The site on the HTH-type transcriptional regulator MgrA from Cytophagales poses a problem of mixed chemistry. Its strands, helices and loops place aliphatic and aromatic side chains among charged residues and polar backbone groups, so a binder must cover nonpolar surface while leaving polar groups either paired or exposed to water. Here a 63-residue minibinder is mutated against this site, and each mutant is built on and compared with the incumbent, the best design so far. All structures and outcomes are computed predictions rather than measurements.

Target sequence: MSTLKILVNIRKIVRSLNLESKSIQKDFGLSMTQLLSLNHLLQCEHYQSTHRHLMELLSLNSSTVTGIINRLEKKSLVARLPKSGDKRITYVVLTAKGMKLLEDAPNVLHDRLAKKLGSLSEKEQREVNSSLEIIVSAMEIKEIEASPLLIAGEPLED

Starting binder sequence: MSEFEKFLEAIKEEDLPEEQREVLKKFSNKDIKEFFEKYKNTFSNEEQLIAALVAYLARKLKQ

Predicted complex (target, then binder):
């Protein structure tokens, strides 16, 4: 039954992340793909990227990414730059409002959990991490690159 | 106060990161006014216009 307890604990973690993501969606009106797009822009040089880079990041087609950008623009979280130079390239920039939203919202779960984990002894932190590494290895996902940002998947609402 | 002068005040009041403030310092009000006059009616609001301005100037520095 210890295997079942481990699987239940994983389910609790996933459910908690989903609930926080739904709370963010309710409070800020953002999907996971929109949030990932904003975080990408925040990490880009001069807070700007291209439509194509967003397609690659999200593994989504052009029309879907255009819709994401349109929704973010309607909220004034991003802006499309005026065309210049190569007019086939669409540049998108994060606004100051978008930066403030990311400061207020996406770090809440991360900050809360990081503080709690930081209060553990170094021995306890190593034990937790070793256990998680066993789970990651068992799932054959060690090669997945991940940000330390704890964001659940996109809400399923249409 | 002219609409351009109001735009300059809006830039000062915007909560911009230091990196973007440094970009703005490298350009004259003439350069900013040129952008403003060309694109002031292109964006839905001032928030987007400011973001587009700074991004445009940052890219211009790379040229």
């Amino acid at each position: 039954m210890s295997t079942l307890k481990i699987l239940v604990n994983i389910r609790k973690i996933v459910r908690s992340l989903n609930l926080e993501s739904k709370s963010i969606q309710k409070d800020f009106g953002l999907s996971m793909t929109q949030l990932l797009s904003l975080n990408h822009l925040l990490q880009c040089e001069h807070y700007q990227s291209t439509h194509r880079h967003l397609m690659e990041l999200l593994s989504l087609n052009s029309s879907t990414v255009t819709g994401i950008i349109n929704r973010l623009e309607k909220k004034s979280l991003v802006a499309r730059l005026p065309k210049s130079g190569d007019k086939r390239i669409t540049y998108v920039v994060l606004t100051a409002k978008g930066m403030k939203l990311l400061e207020d919202a996406p770090n809440v779960l991360h900050d809360r959990l990081a503080k709690k984990l930081g209060s553990l002894s170094e021995k306890e932190q190593r034990e937790v991490n070793s256990s998680l590494e066993i789970i990651v290895s068992a799932m054959e996902i060690k090669e997945i690159e991940a940000s330390p940002l704890l964001i659940a998947g996109e809400p399923l609402e249409d | 106060m002219s609409e351009f002068e109001k735009f300059l005040e809006a830039i000062k009041e915007e909560d911009l990161p230091e990196e973007q403030r440094e970009v703005l310092k490298k350009f004259s009000n003439k350069d900013i006014k040129e952008f403003f006059e060309k694109y002031k009616n292109t964006f839905s609001n001032e928030e987007q216009l400011i973001a587009a301005l700074v991004a445009y100037l940052a890219r211009k520095l790379k040229q």

The predicted outcome of R59L for engagement of the target is essentially no change. Binder Arg59, in helix 4, lies against target Gln48 and Tyr91, and leucine keeps both neighbours while adding target Leu81. Elsewhere, binder Glu19 engages target His46 more fully and binder Phe35 meets target Pro82. These extra contacts bring no evident benefit, and the starting design remains the incumbent.

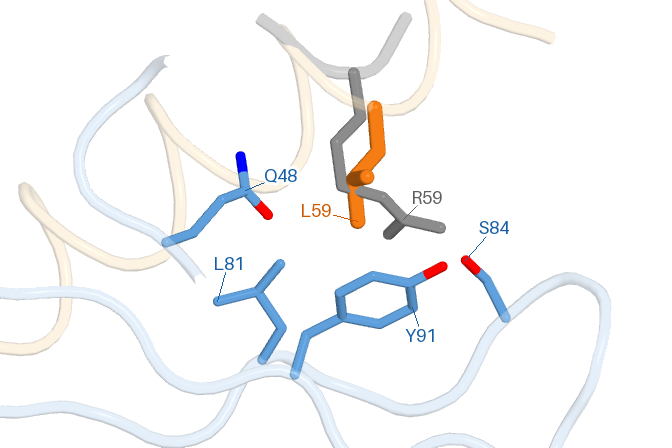
R59L beside target Gln48, Leu81, Ser84 and Tyr91, with the old side chain in gray, the new one in orange and target residues in blue. In every panel, a dashed line is a polar contact in that particular model; some don't hold up in repeat predictions, and the text doesn't count them.

If E19K is introduced into the binder, binding is expected to improve. Glu19, in helix 2, hydrogen-bonds to target His46, whereas lysine finds no lasting partner, so direct contacts do not explain the gain. One possibility is that a positive charge better suits a site bearing acidic residues such as target Glu45. E19K is carried forward.

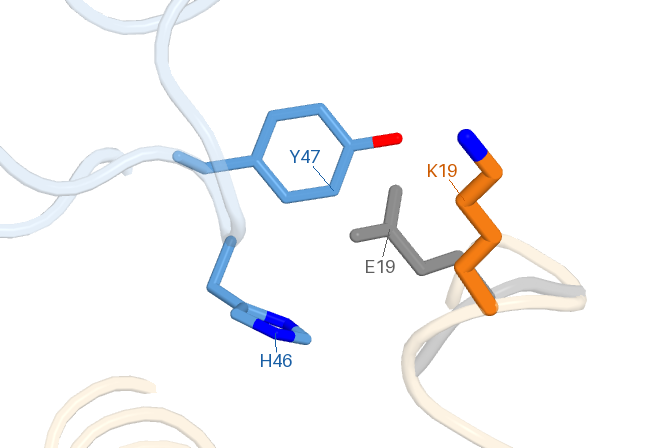
E19K with target His46 and Tyr47.

The models suggest that E47D+R59L strengthens binding. Binder Glu47, in helix 4, rests on target Thr95 and Lys97 and hydrogen-bonds to the backbone of Ala96 and Lys97; the shorter aspartate only grazes Thr95 and Lys97. Binder Leu59 again adds target Leu81. The earlier neutrality of R59L points toward E47D or the combination, although the lost contacts offer no explanation. Both mutations enter the incumbent.

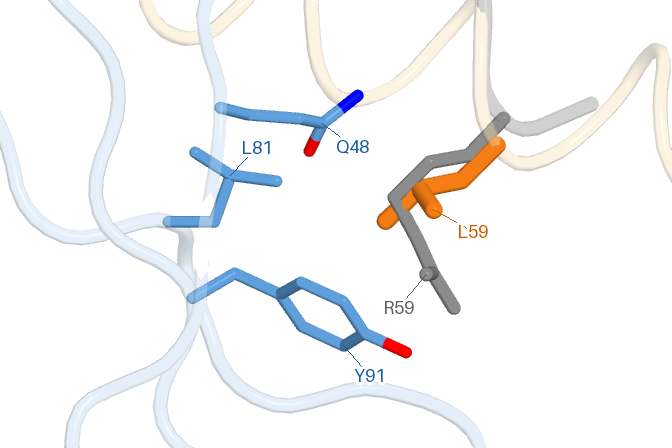
R59L with target Gln48, Leu81 and Tyr91.

The P17R+D31E+F43Y mutant looks, in prediction, like a better binder than the incumbent. At binder loop position 17, arginine preserves proline's contacts with target Tyr47 and Met99 and adds a salt bridge to Glu103, as suits a long aliphatic stem with a charged tip. At binder loop position 43, tyrosine retains target Ala79 and trades contact with Pro82 for a hydrogen bond to the Arg80 backbone. Binder residue 31, in helix 3, has no persistent target contact in either form. The new polar links are plausible contributors, but this mutant does not separate them. All three mutations are retained.

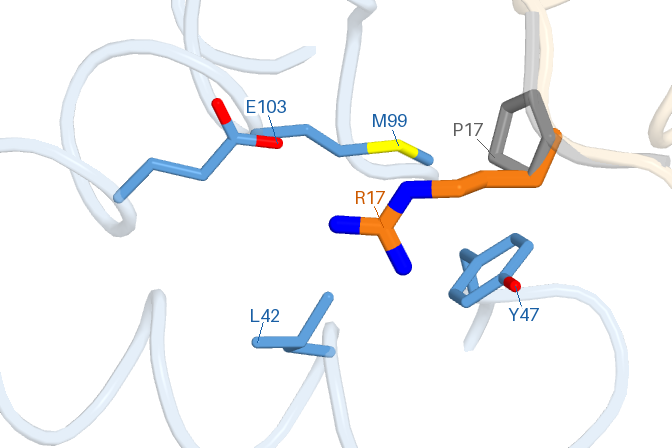
P17R with target Leu42, Tyr47, Met99 and Glu103.

The computed outcome of R17T+D47E+Q48I is a large loss. The mutant cannot be placed reliably on the target, so only the old contacts inform the interpretation. Threonine cannot reproduce the salt bridge to target Glu103. Binder Gln48, in helix 4, touches target Ser76 and Ala79 and hydrogen-bonds to the backbone of Glu73 and Val78, bonds that an isoleucine side chain cannot make. Either loss could matter, and the incumbent is kept.

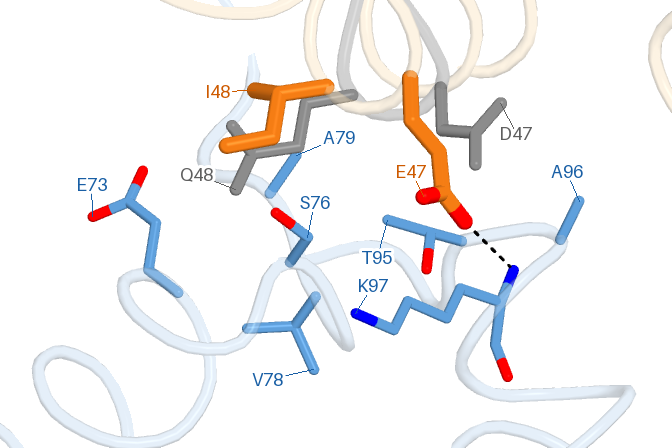
Q48I and D47E with target Glu73, Ser76, Val78, Ala79, Thr95 and Lys97.

If Y43M is introduced, binding is predicted to weaken. Methionine touches target Pro82 but gives up both the Ala79 contact and the hydrogen bond to the Arg80 backbone. A flexible thioether may cover this strand less effectively than a flat ring. The binder keeps Tyr43.

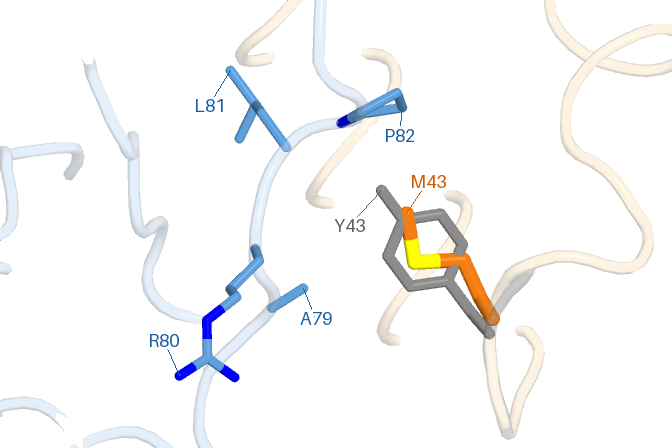
Y43M with target Ala79, Arg80, Leu81 and Pro82.

The calculations indicate that R17D+Y43F greatly weakens binding. Binder Asp17 contacts and hydrogen-bonds to target Tyr47, but loses Met99 and the salt bridge to Glu103, whose charge it now shares. Binder Phe43 lies against target Ala79 and Pro82 without the backbone hydrogen bond. Since both positions change, this comparison alone cannot apportion the loss. Neither mutation is adopted.

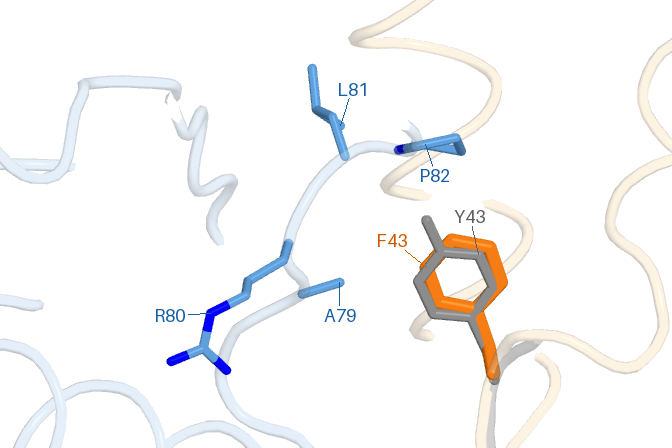
Y43F, from R17D+Y43F, with target Ala79, Arg80, Leu81 and Pro82.

The Y43F mutant is modelled as neither a better nor a worse binder than the incumbent. Phenylalanine forfeits the bond to target Arg80 but keeps Ala79 and regains Pro82. Read alongside methionine, this suggests that the aromatic ring matters more than the hydroxyl. It also implicates R17D as the main cause of the preceding loss. The incumbent, with Tyr43, stands.

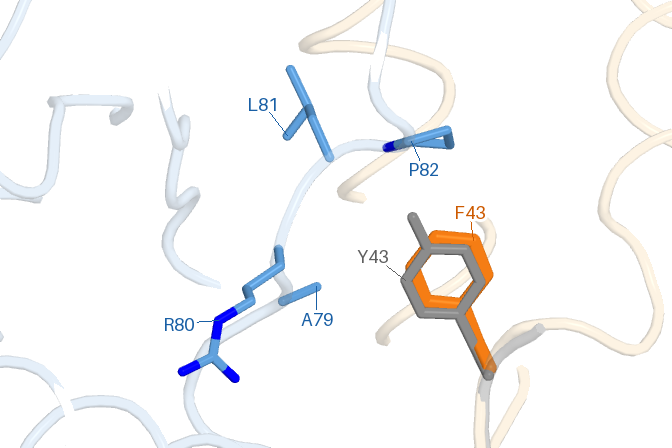
Y43F alone with target Ala79, Arg80, Leu81 and Pro82.

For D47E+A51L+L59I, the predicted outcome is a large loss of engagement. No dependable bound arrangement emerges for these three helix 4 mutations. In the incumbent, Ala51 sits against target Thr95, where leucine may be too bulky, and a β-branched isoleucine may fit differently from Leu59 against target Gln48, Leu81 and Tyr91. D47E also reverses part of an earlier gain. The causes remain unresolved, and the mutant is set aside.

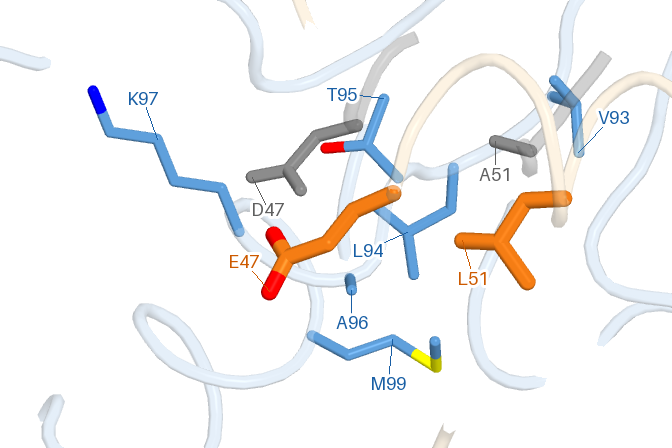
A51L and D47E with target Val93, Leu94, Thr95, Ala96, Lys97 and Met99.

If L59R is introduced, binding is expected to stay about the same. Arginine covers target Gln48, Leu81 and Tyr91 as leucine does and adds a hydrogen bond to Tyr91. Its methylene groups apparently substitute for leucine, while the new bond may only repay the cost of displacing water. This agrees with the neutral result for R59L alone, and Leu59 stays.

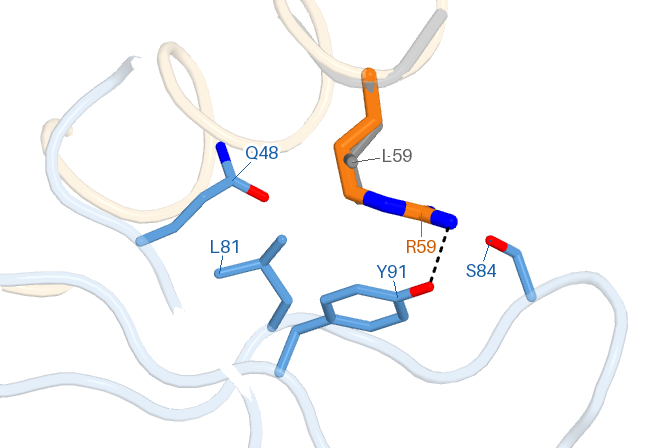
L59R with target Gln48, Leu81, Ser84 and Tyr91.

The models suggest that Y39F+Y43W+D47P weakens binding. Binder residue 39, in helix 3, still meets target Pro82, and binder Trp43 keeps tyrosine's contacts while also reaching that proline. However, binder Phe35 loses its contact with target Pro82, and binder Pro47 brushes only target Thr95. The larger indole might displace Phe35, or proline might alter the early part of helix 4, but neither effect is isolated. The incumbent is unchanged.

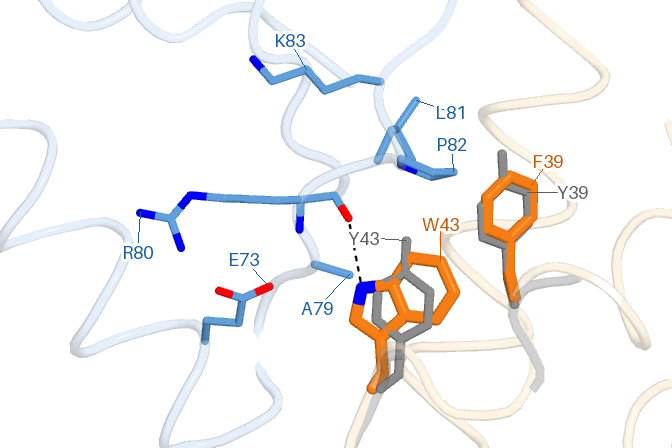
Y43W and Y39F with target Glu73, Ala79, Arg80, Leu81, Pro82 and Lys83.

The Y43F+A52F+A58L mutant looks, by computation, like a far worse binder than the incumbent. Its position on the target is too uncertain to assign contacts. Because Y43F alone is tolerated, suspicion falls on the replacement of two helix 4 alanines: binder Ala52 lightly touches target Leu81 and Val93, and binder Ala58 abuts target His46. Added bulk at either could push the helix away or disturb the binder's own fold. None of these mutations is kept.

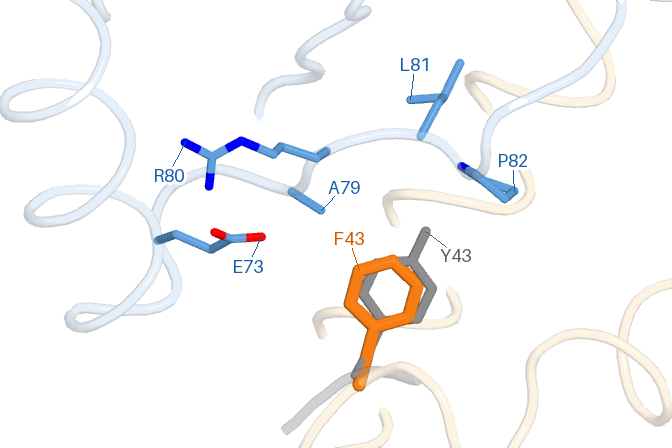
Y43F with target Glu73, Ala79, Arg80, Leu81 and Pro82, with the mutant superposed on the incumbent's pose.

The modelled outcome of F35H+Q48N+K62E is a large loss. Binder His35, in helix 3, leaves target Pro82. Binder Asn48, one methylene shorter than glutamine, keeps target Glu73 and Ala79 but no longer reaches Val78 or Ser76. In helix 4, binder Glu62 hydrogen-bonds to target His46 but replaces lysine's salt bridge to target Glu45 with a close approach of like charges. Binder Arg17 also loses its salt bridge, and binder Tyr43 its contact with target Ala79. The damage may be cumulative, and the incumbent is retained.

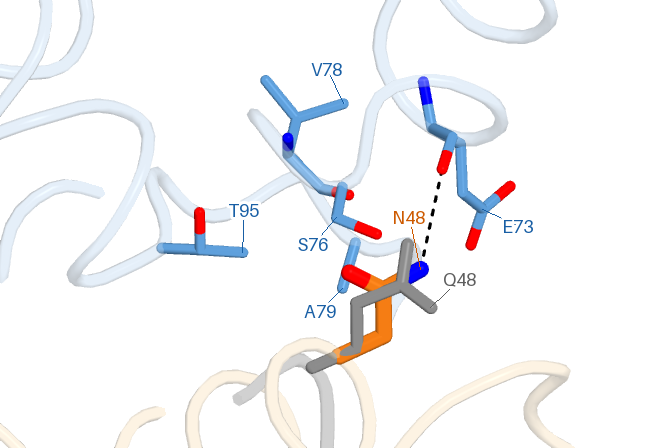
Q48N with target Glu73, Ser76, Val78, Ala79 and Thr95.

If N45Y+D47Q+L59D is introduced, binding is predicted to weaken sharply. The calculation gives no trustworthy complex. In the incumbent, loop residue Asn45 hydrogen-bonds to target Ser76, a geometry that tyrosine may not preserve, while binder Asp47 makes only marginal contact. Aspartate at binder position 59 would bring a short, charged side chain toward target Leu81 and Tyr91 without the aliphatic surface of leucine or arginine. These explanations are tentative, and the mutant is not carried forward.

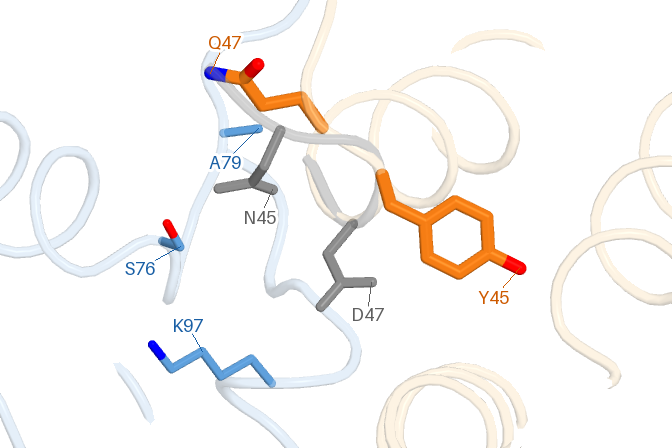
N45Y and D47Q with target Ser76, Ala79 and Lys97, with the mutant superposed on the incumbent's pose.

The calculations indicate that Y56Q leaves binding roughly unchanged. Binder Tyr56, in helix 4, leans on target Pro82, whereas glutamine hydrogen-bonds to target Ser84. The polar contact may compensate for the nonpolar one, particularly as binder Phe35 and Tyr39 also cover that proline. Tyr56 is kept.

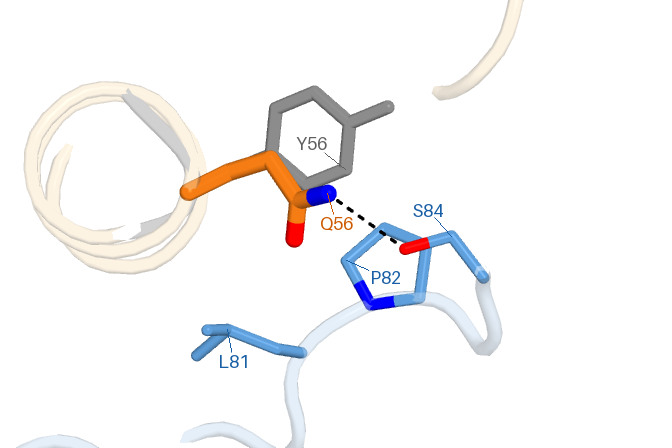
Y56Q with target Leu81, Pro82 and Ser84.

The A55G mutant looks, in prediction, like neither a better nor a worse binder than the incumbent. This helix 4 position keeps its backbone hydrogen bond to target Gln48, but removing the methyl group ends contact with target Leu81 and Val93. Binder Leu59 also parts from target Gln48. The contacts do not explain why these losses are tolerated, and Ala55 remains.

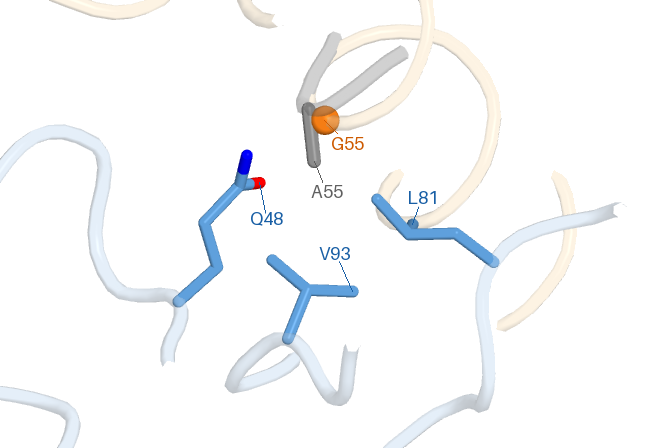
A55G with target Gln48, Leu81 and Val93.

The best design overall carries P17R+E19K+D31E+F43Y+E47D+R59L. It is predicted to bind far better than the starting design, and its interface is modelled with confidence.

Final binder sequence: MSEFEKFLEAIKEEDLREKQREVLKKFSNKEIKEFFEKYKNTYSNEDQLIAALVAYLALKLKQ

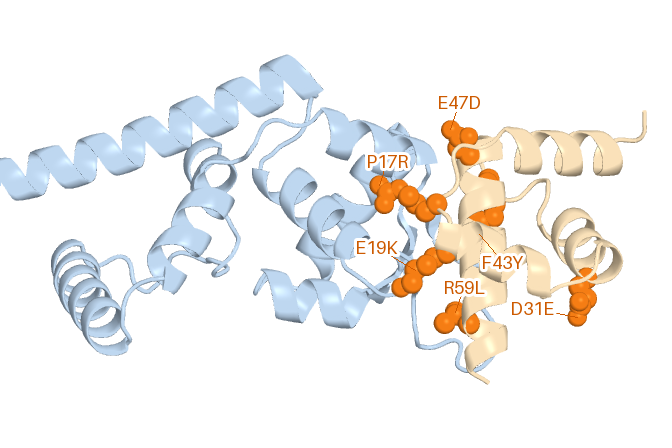
The whole final complex, with the target in pale blue, the binder in pale orange and side chains that differ from the start as orange spheres.

Against this target, the predictions favor a closely fitted helix 4 supported by loop contacts. Binder position 17 is best served, among the residues tried, by arginine, which covers target Tyr47 and Met99 and pairs with Glu103. Binder position 43 favors tyrosine or phenylalanine against target Ala79, while binder Phe35, Tyr39 and Tyr56 surround target Pro82, with glutamine an acceptable substitute at 56. Binder position 59 accepts leucine or arginine against target Leu81 and Tyr91. Lysine is preferred to glutamate at binder position 19, and aspartate possibly to glutamate at 47, for reasons the contacts leave open.

The predictions also support keeping binder Gln48 for its bonds to the target backbone, Asn45 for target Ser76, Lys62 for target Glu45, and small side chains at binder positions 51, 52 and 58, although this evidence comes only from combined mutations. Binder position 55 tolerates alanine or glycine. The clearest substitutions to avoid in the binder are aspartate at 17 and methionine at 43; with less certainty, the predictions also disfavor acidic residues at 59 and 62 and added bulk at the alanines facing the target.